# Reading a nanobody interface, mutation by mutation

The starting design is a 124-residue nanobody that rests all three of its binding loops on a mostly helical surface of its target, a SCO4402 family protein from Nocardia. Nothing here has been measured: the structures and all changes in binding are computed.

Target sequence: MIENPEARNAVIDILGDLADPSFQQRVWVERRGDPNLIENLDEAVSDLFDLYLDNENIERYIGAVLRNSREAKIMADLADVLLPLYASLPPGTSDAAAIAMPEWSKVVETARAALRTFSDE

Starting nanobody: DVQLVESGGGLVQPGGSLRLSCAYSGSFYGRIDMDWYRQAPGKERELVAGILIRGSSYADSTNYADSVKGRFTISRDSAKNTVYLQMNSLKPEDTAVYYCNARNILFPDAEDYWGQGTQVTVSS

Predicted starting complex, target first:
Amino acid sequence: MIENPEARNAVIDILGDLADPSFQQRVWVERRGDPNLIENLDEAVSDLFDLYLDNENIERYIGAVLRNSREAKIMADLADVLLPLYASLPPGTSDAAAIAMPEWSKVVETARAALRTFSDE
Amino acid sequence: DVQLVESGGGLVQPGGSLRLSCAYSGSFYGRIDMDWYRQAPGKERELVAGILIRGSSYADSTNYADSVKGRFTISRDSAKNTVYLQMNSLKPEDTAVYYCNARNILFPDAEDYWGQGTQVTVSS
Repeated sequence: MIENPEARNAVIDILGDLADPSFQQRVWVERRGDPNLIENLDEAVSDLFDLYLDNENIERYIGAVLRNSREAKIMADLADVLLPLYASLPPGTSDAAAIAMPEWSKVVETARAALRTFSDE
Repeated sequence: DVQLVESGGGLVQPGGSLRLSCAYSGSFYGRIDMDWYRQAPGKERELVAGILIRGSSYADSTNYADSVKGRFTISRDSAKNTVYLQMNSLKPEDTAVYYCNARNILFPDAEDYWGQGTQVTVSS
């Protein structure tokens, strides 16, 4: 039983955004998303690893947001790829520049693996 | 394994309306990113409208080619696993085979999924 299903659904939705380069181009880069929402790389990182999960304490969310240690592991793997890349960006780096970096493909790949893991059980 | 089946095409007079359906099956993991394309004889396939169903936390995202804005509406009924294209104020230049397409989010090396197409003919 997941104690916080709304947070779990939000995590899954953010994982979908990270797994979807076409969405990233349309919404983050071209600003063709919902005008009432702030949707960009900063918000995805903050929501995922500050608001819904704490990247320093991911395993504490098993039972609340995550079903098991497999989900915690893949989210930790995603944090290990995404957060150093994000921290390395100079101030003012556009989302277009960030998602064009070679390292970004690993973020997308890991987000896809996370979605598969969340879906398999 | 994803399958897409279009229906709802036909012959209609200028100014008339049709509703196309794209029924989908297979696993999308709660995220559905589908487009309608069309191809007229002797022309390249072109994007008509798209819909992204991002899951439960967000409203659907839709987009349209300039040539159809205000006349066509893309929508969905998730209980029926179907995406719709409502086409109003049809013109002869809308005549084409219409295809639905679903992006393959989880396997980036695989091609998108395509339906077989449905013919729309707008003629007097």

Residues are numbered sequentially along each chain, without an antibody numbering scheme. In the binder's first loop, CDR1, R31 forms salt bridges with target D17 and D20, while Y29 touches target S119. In CDR2, R54 pairs with target D17 and E39, and L52 leans on target F23. CDR3 lays residues 105 to 108 along the helix carrying target R112, L115 and R116.

Every mutation is in the binder, and each variant is compared with the template, the best design up to that point.

## CDR1 and the acidic patch

What does Y29R do in CDR1? Computed binding goes down. The tyrosine lies against target S119, but the arginine variant finds no reliable docking position, so there are no new contacts to explain the loss.

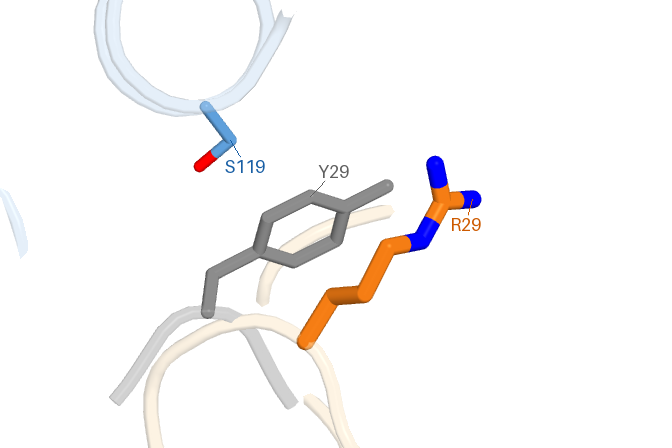
Y29R beside target S119, with the old side chain in gray, the new one in orange and the target's residues in blue. The close-ups each come from a single predicted structure, whose polar contacts are dashed; the discussion ignores those that don't recur across predictions.

How about Y29K + R54F? This pair is disfavored by the calculation, and again the binder cannot be placed with confidence. Phenylalanine cannot make the salt bridges that binder R54 forms with target D17 and E39, though either mutation could be responsible.

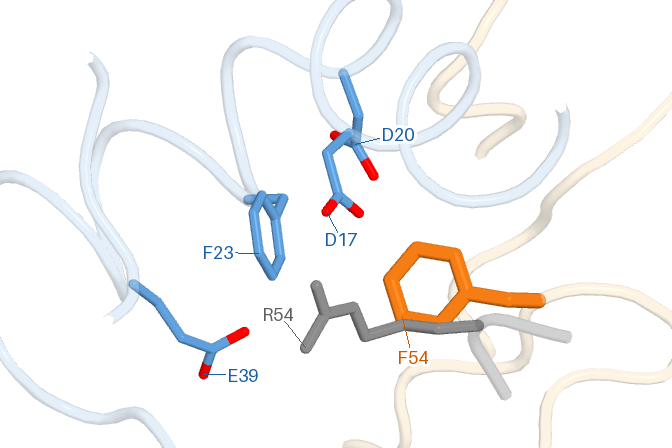
R54F laid onto the earlier design's pose, near target D17, D20, F23 and E39.

And Y29R + R31H? The variant is expected to be a stronger binder and becomes the template. Binder R29 lies against target L115 and S119. H31 trades the arginine's salt bridges for hydrogen bonds to target D17 and D20 and also touches target F23, while binder R103 gains a salt bridge to target D20. Since Y29R alone is disfavored, its effect appears to depend on its neighbors.

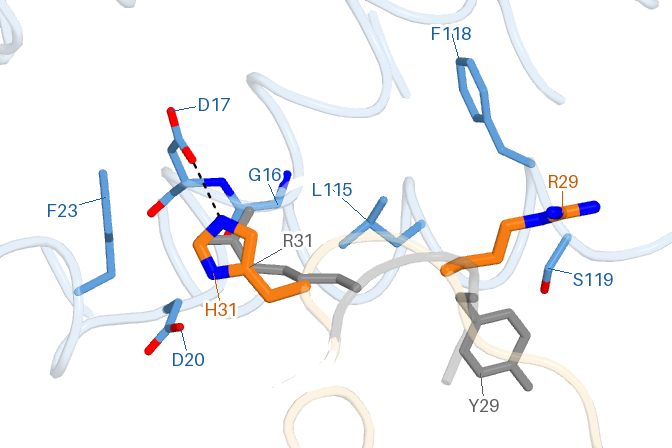
Y29R + R31H among target G16, D17, D20, F23, L115 and S119.

## CDR2 and the neighboring loops

What follows from G55N in CDR2? The modelled interface improves greatly, and the mutation is kept. Glycine only grazes target D13, whereas asparagine rests on target N9, hydrogen-bonds to target D13 through its side chain, and bonds to both through its backbone. The whole binder shifts, bringing its D35 and L47 onto target R26 and loosening the hold of its H31. Asparagine may help both by offering a polar group and by steadying a flexible loop.

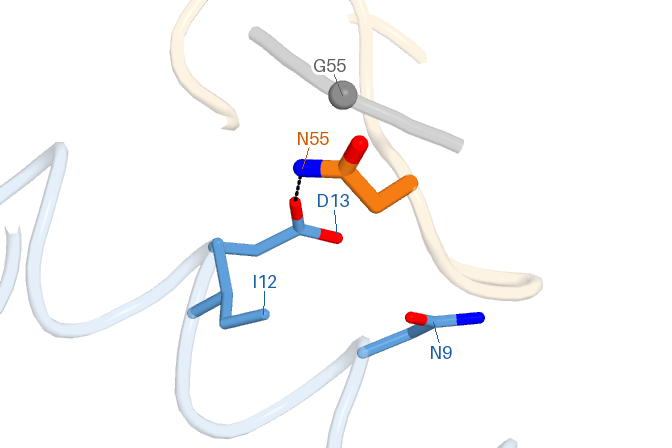
G55N with target N9, I12 and D13.

How does H31R + L52I fare in this pose? Computed binding goes up, and both mutations carry forward. Histidine now merely touches target G16 and L115. Arginine restores the salt bridges to target D17 and D20 and hydrogen-bonds to the backbone of target D13 and G16. Binder I52 meets target F23 as leucine does, so arginine looks the likelier contributor, although the pair does not separate them.

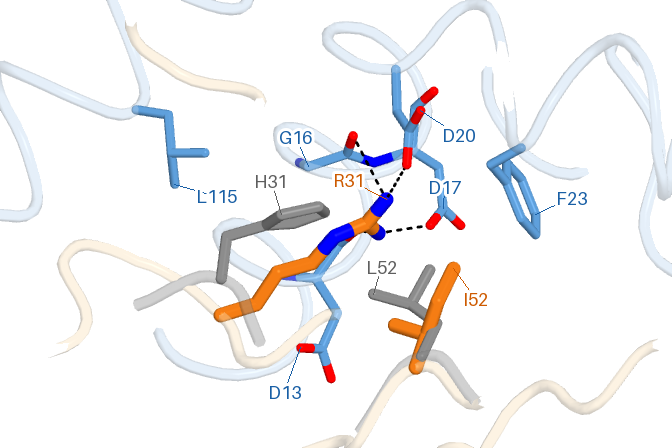
H31R + L52I with target D13, G16, D17, D20, F23 and L115.

What comes of G50Y + I105V? The modelled interface deteriorates sharply. Tyrosine fills space beside target R26 and V27, where glycine makes little contact, and binder L47 loses its place on target R26. In CDR3, valine touches target A19 and D20 but lacks isoleucine's contact with target G16 and its backbone hydrogen bond to target R112. Crowding at one site or loosening at the other could be the cause.

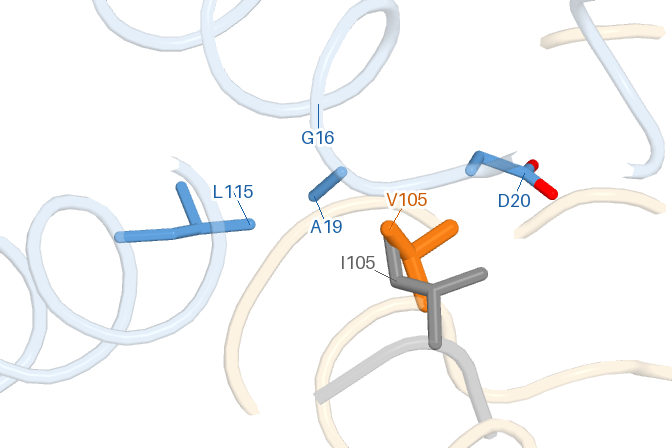
I105V near target G16, A19, D20 and L115.

Does G30D + Y58N change anything? Predicted binding stays about level, so the template stands. Asparagine gives up the tyrosine's close fit against target A10, I14 and Y52 and its hydrogen bond to target D47. Binder position 30 swaps a backbone bond to target S119 for contact with target L115. New hydrogen bonds from binder R29 and N55 may compensate.

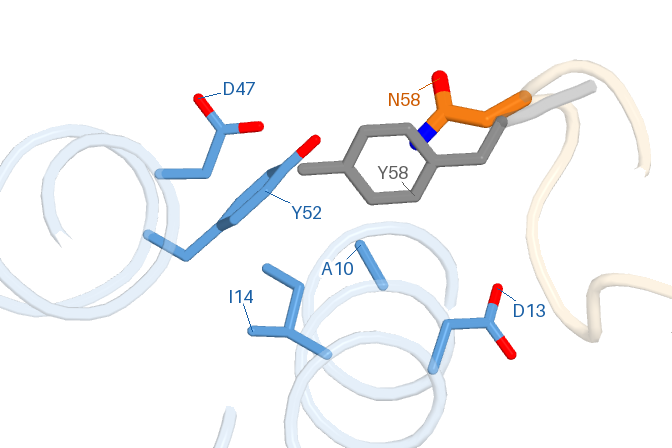
Y58N beside target A10, D13, I14, D47 and Y52.

## Charges facing target D17 and D20

What happens with two lysines, R54K + R103K? The calculation has no clear preference, and neither is adopted. Binder K103 keeps the salt bridge to target D20. K54 still touches target D13 but no longer bridges to target D17 and E39. Positive charge near this acidic surface may matter more than those exact pairings.

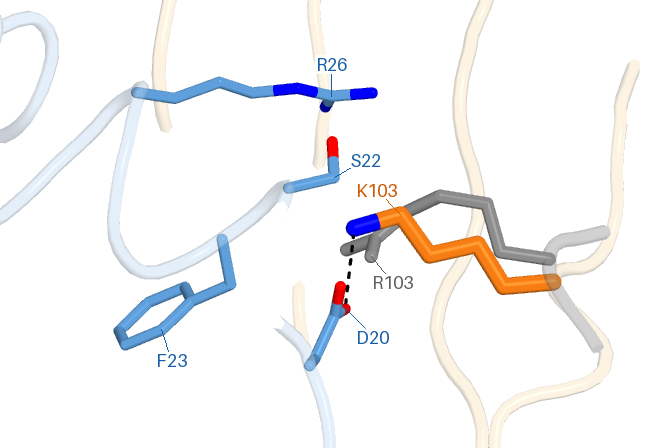
R103K with target D20, S22, F23 and R26.

What is the effect of D33N in CDR1? It is predicted to strengthen binding and joins the template. The binder's aspartate sits near target D20, placing negative charges close together. Asparagine is similar in size but neutral, and makes no lasting target contact. Relief of repulsion is the likely benefit, alongside binder N55 regaining its side-chain bond to target D13.

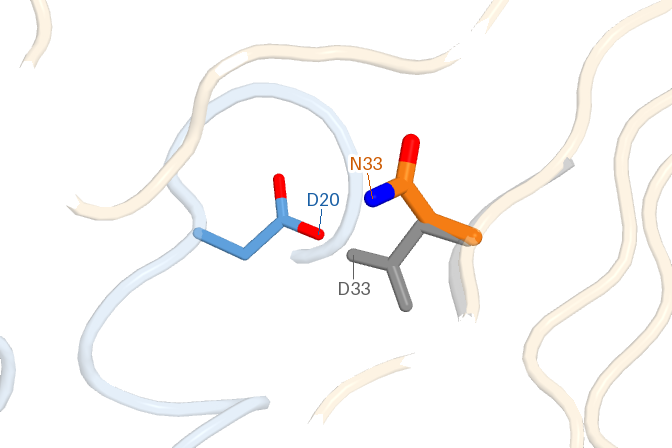
D33N opposite target D20.

## The CDR2 turn beside target D13

How does the loop respond to N55P? Computed binding falls steeply. Proline still touches target N9 and D13, but the asparagine's hydrogen bonds to them are gone. Proline has neither a backbone NH nor a polar side chain, and it restricts the loop's shape, all of which plausibly makes it a poor match here.

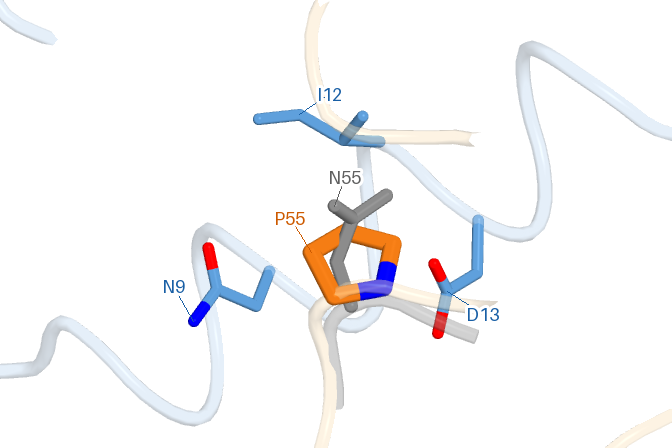
N55P next to target N9, I12 and D13.

And one position along, S56F? It is strongly disfavored by the calculation. Serine hydrogen-bonds to target D13 through both side chain and backbone. Phenylalanine spreads over target E6, N9 and A10 but loses those bonds, and binder N55 loses its backbone bond to target N9. The extra surface apparently cannot repay the disrupted polar network.

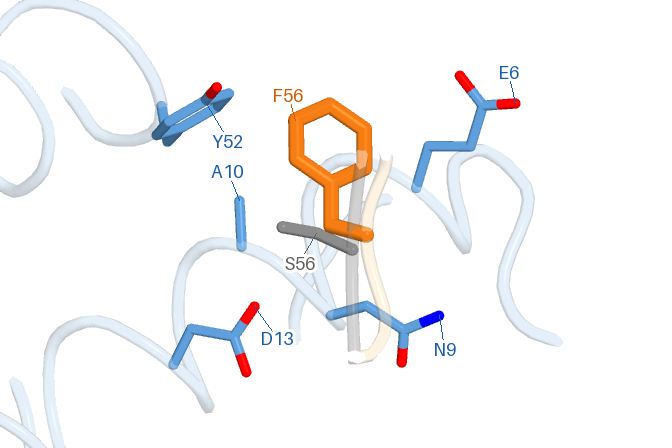
S56F among target E6, N9, A10, D13 and Y52.

## Across the target's helices

What do two leucines, R31L + F107L, bring? The variant is expected to be a much weaker binder, with no dependable bound arrangement. Leucine cannot reproduce binder R31's salt bridges to target D17 and D20, and the aromatic ring resting on target R116 goes too. Their shares of the loss are unresolved.

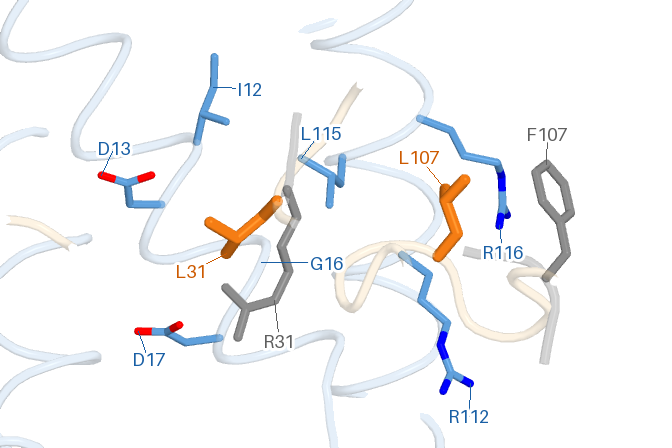
R31L + F107L laid onto the earlier design's pose, near target D13, G16, D17, R112, L115 and R116.

How does R29K compare? Computed binding is essentially unchanged, and arginine stays. In the template, binder R29 hydrogen-bonds to target S119 and the backbone of target R116, and pairs with target D120. Lysine simply lies against target S119, suggesting that these bonds at the rim contribute little overall.

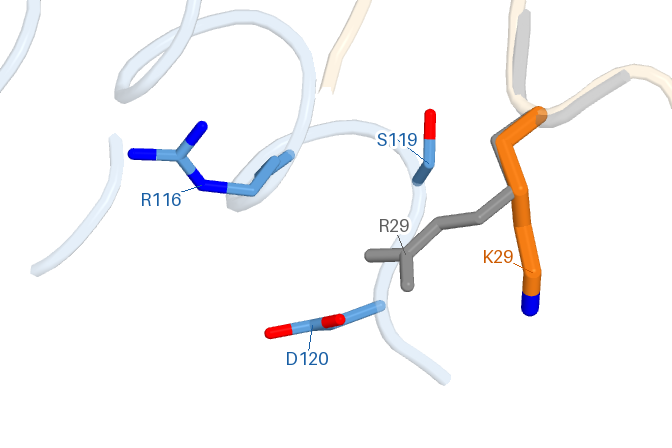
R29K beside target R116, S119 and D120.

What about R54F on its own? It is predicted to weaken binding. Phenylalanine keeps the contact with target D13 and loses the salt bridges to target D17 and E39. The earlier lysine variant loses them too without a net penalty, so the missing positive charge, or the ring replacing it, is the more likely problem.

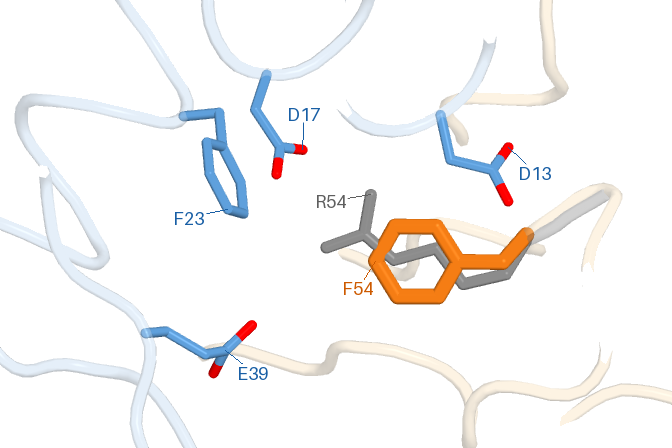
R54F with target D13, D17, F23 and E39.

Where does R54M + R103V lead? Computed binding drops a long way, and no trustworthy pose emerges. The pair removes positive charges facing target D17, E39 and D20. Set beside the tolerated double lysine, this suggests a need for charge at one or both positions.

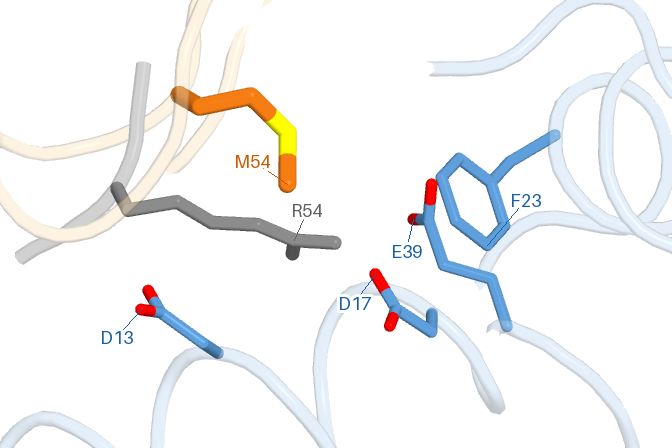
R54M near target D13, D17, F23 and E39.

What does the calculation make of R29Y + R31K? The modelled interface deteriorates. Tyrosine contacts target S119 but cannot form a salt bridge with target D120. Lysine pairs with target D13 instead of D17 and D20, and lies against target I12, G16 and L115. Charge alone may be insufficient at binder position 31, though the tyrosine could also contribute.

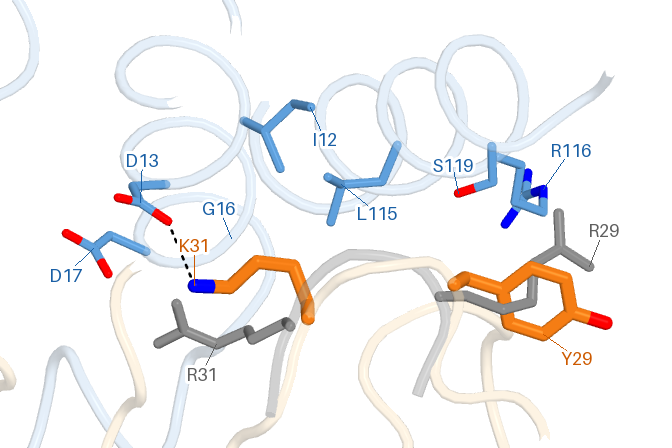
R29Y + R31K with target I12, D13, G16, D17, L115 and S119.

How does S56F + I105L turn out? It is predicted to weaken binding greatly. Binder F56 keeps its backbone bond to target D13 this time, but the serine hydroxyl is absent and binder N55 again loses its backbone bond to target N9. L105 retains the backbone bond to target R112 while leaving target A19. S56F alone is strongly disfavored, so little can be concluded about the leucine.

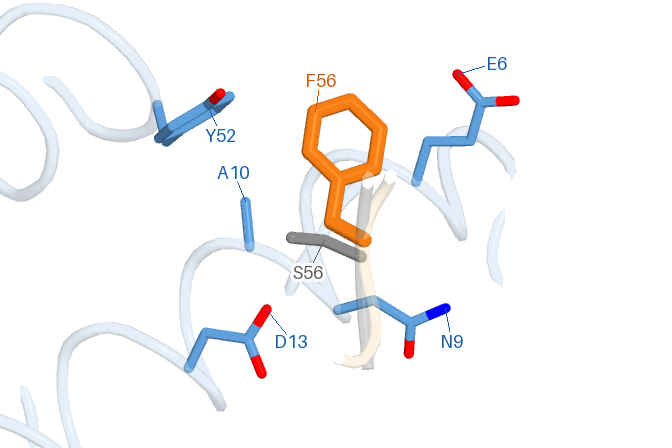
S56F in the double variant, with target E6, N9, A10, D13 and Y52.

What happens with R31A? Computed binding goes down sharply, and the binder has no well-defined position on the target. Alanine cannot reach the backbone of target G16 or pair with target D17 and D20 as arginine does. This single mutation isolates the importance of the side chain at binder position 31.

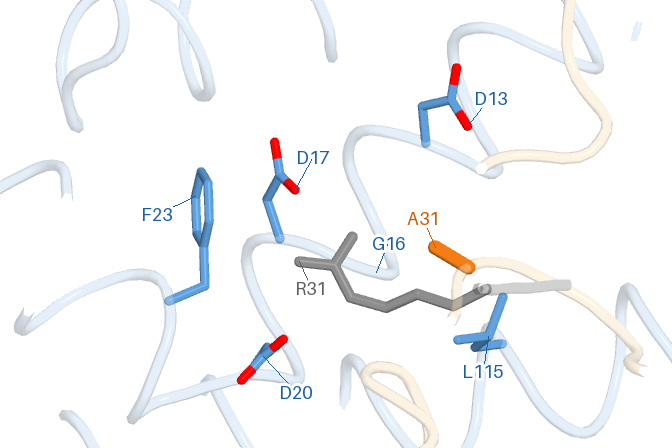
R31A laid onto the earlier design's pose, near target D13, G16, D17, D20, F23 and L115.

## The whole interface

The best design is the template established by D33N. It carries Y29R + D33N + L52I + G55N, with position 31 back at arginine. Its interface is modelled with confidence, and it is expected to be a far stronger binder than the starting design.

Final nanobody: DVQLVESGGGLVQPGGSLRLSCAYSGSFRGRINMDWYRQAPGKERELVAGIIIRNSSYADSTNYADSVKGRFTISRDSAKNTVYLQMNSLKPEDTAVYYCNARNILFPDAEDYWGQGTQVTVSS

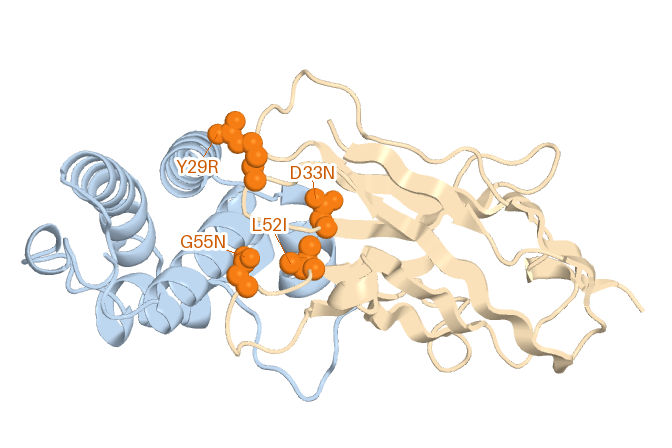
The final complex, with the target in pale blue, the binder in pale orange and the side chains that differ from the start as orange spheres.

The predictions favor a binder that meets target D17, D20 and E39 with positive charge. Arginine is the best-supported choice at binder position 31, although histidine serves in an earlier template. Positions 54 and 103 accept arginine or lysine, and position 33 does better with a neutral amide than an acid.

Beside target N9 and D13, the calculation favors small hydrogen-bonding residues, namely binder N55 and S56. Nonpolar contacts surround this polar center, with binder I52 on target F23 and residues 105 to 108 along the helix bearing target R112 and R116, though their individual contributions are not isolated. Binder positions 29, 30 and 58 appear more forgiving.

The changes to avoid, according to these predictions, are proline at binder position 55, a bulky ring at 56, an acid at 33, and nonpolar replacements for the arginines facing the target's acidic patch.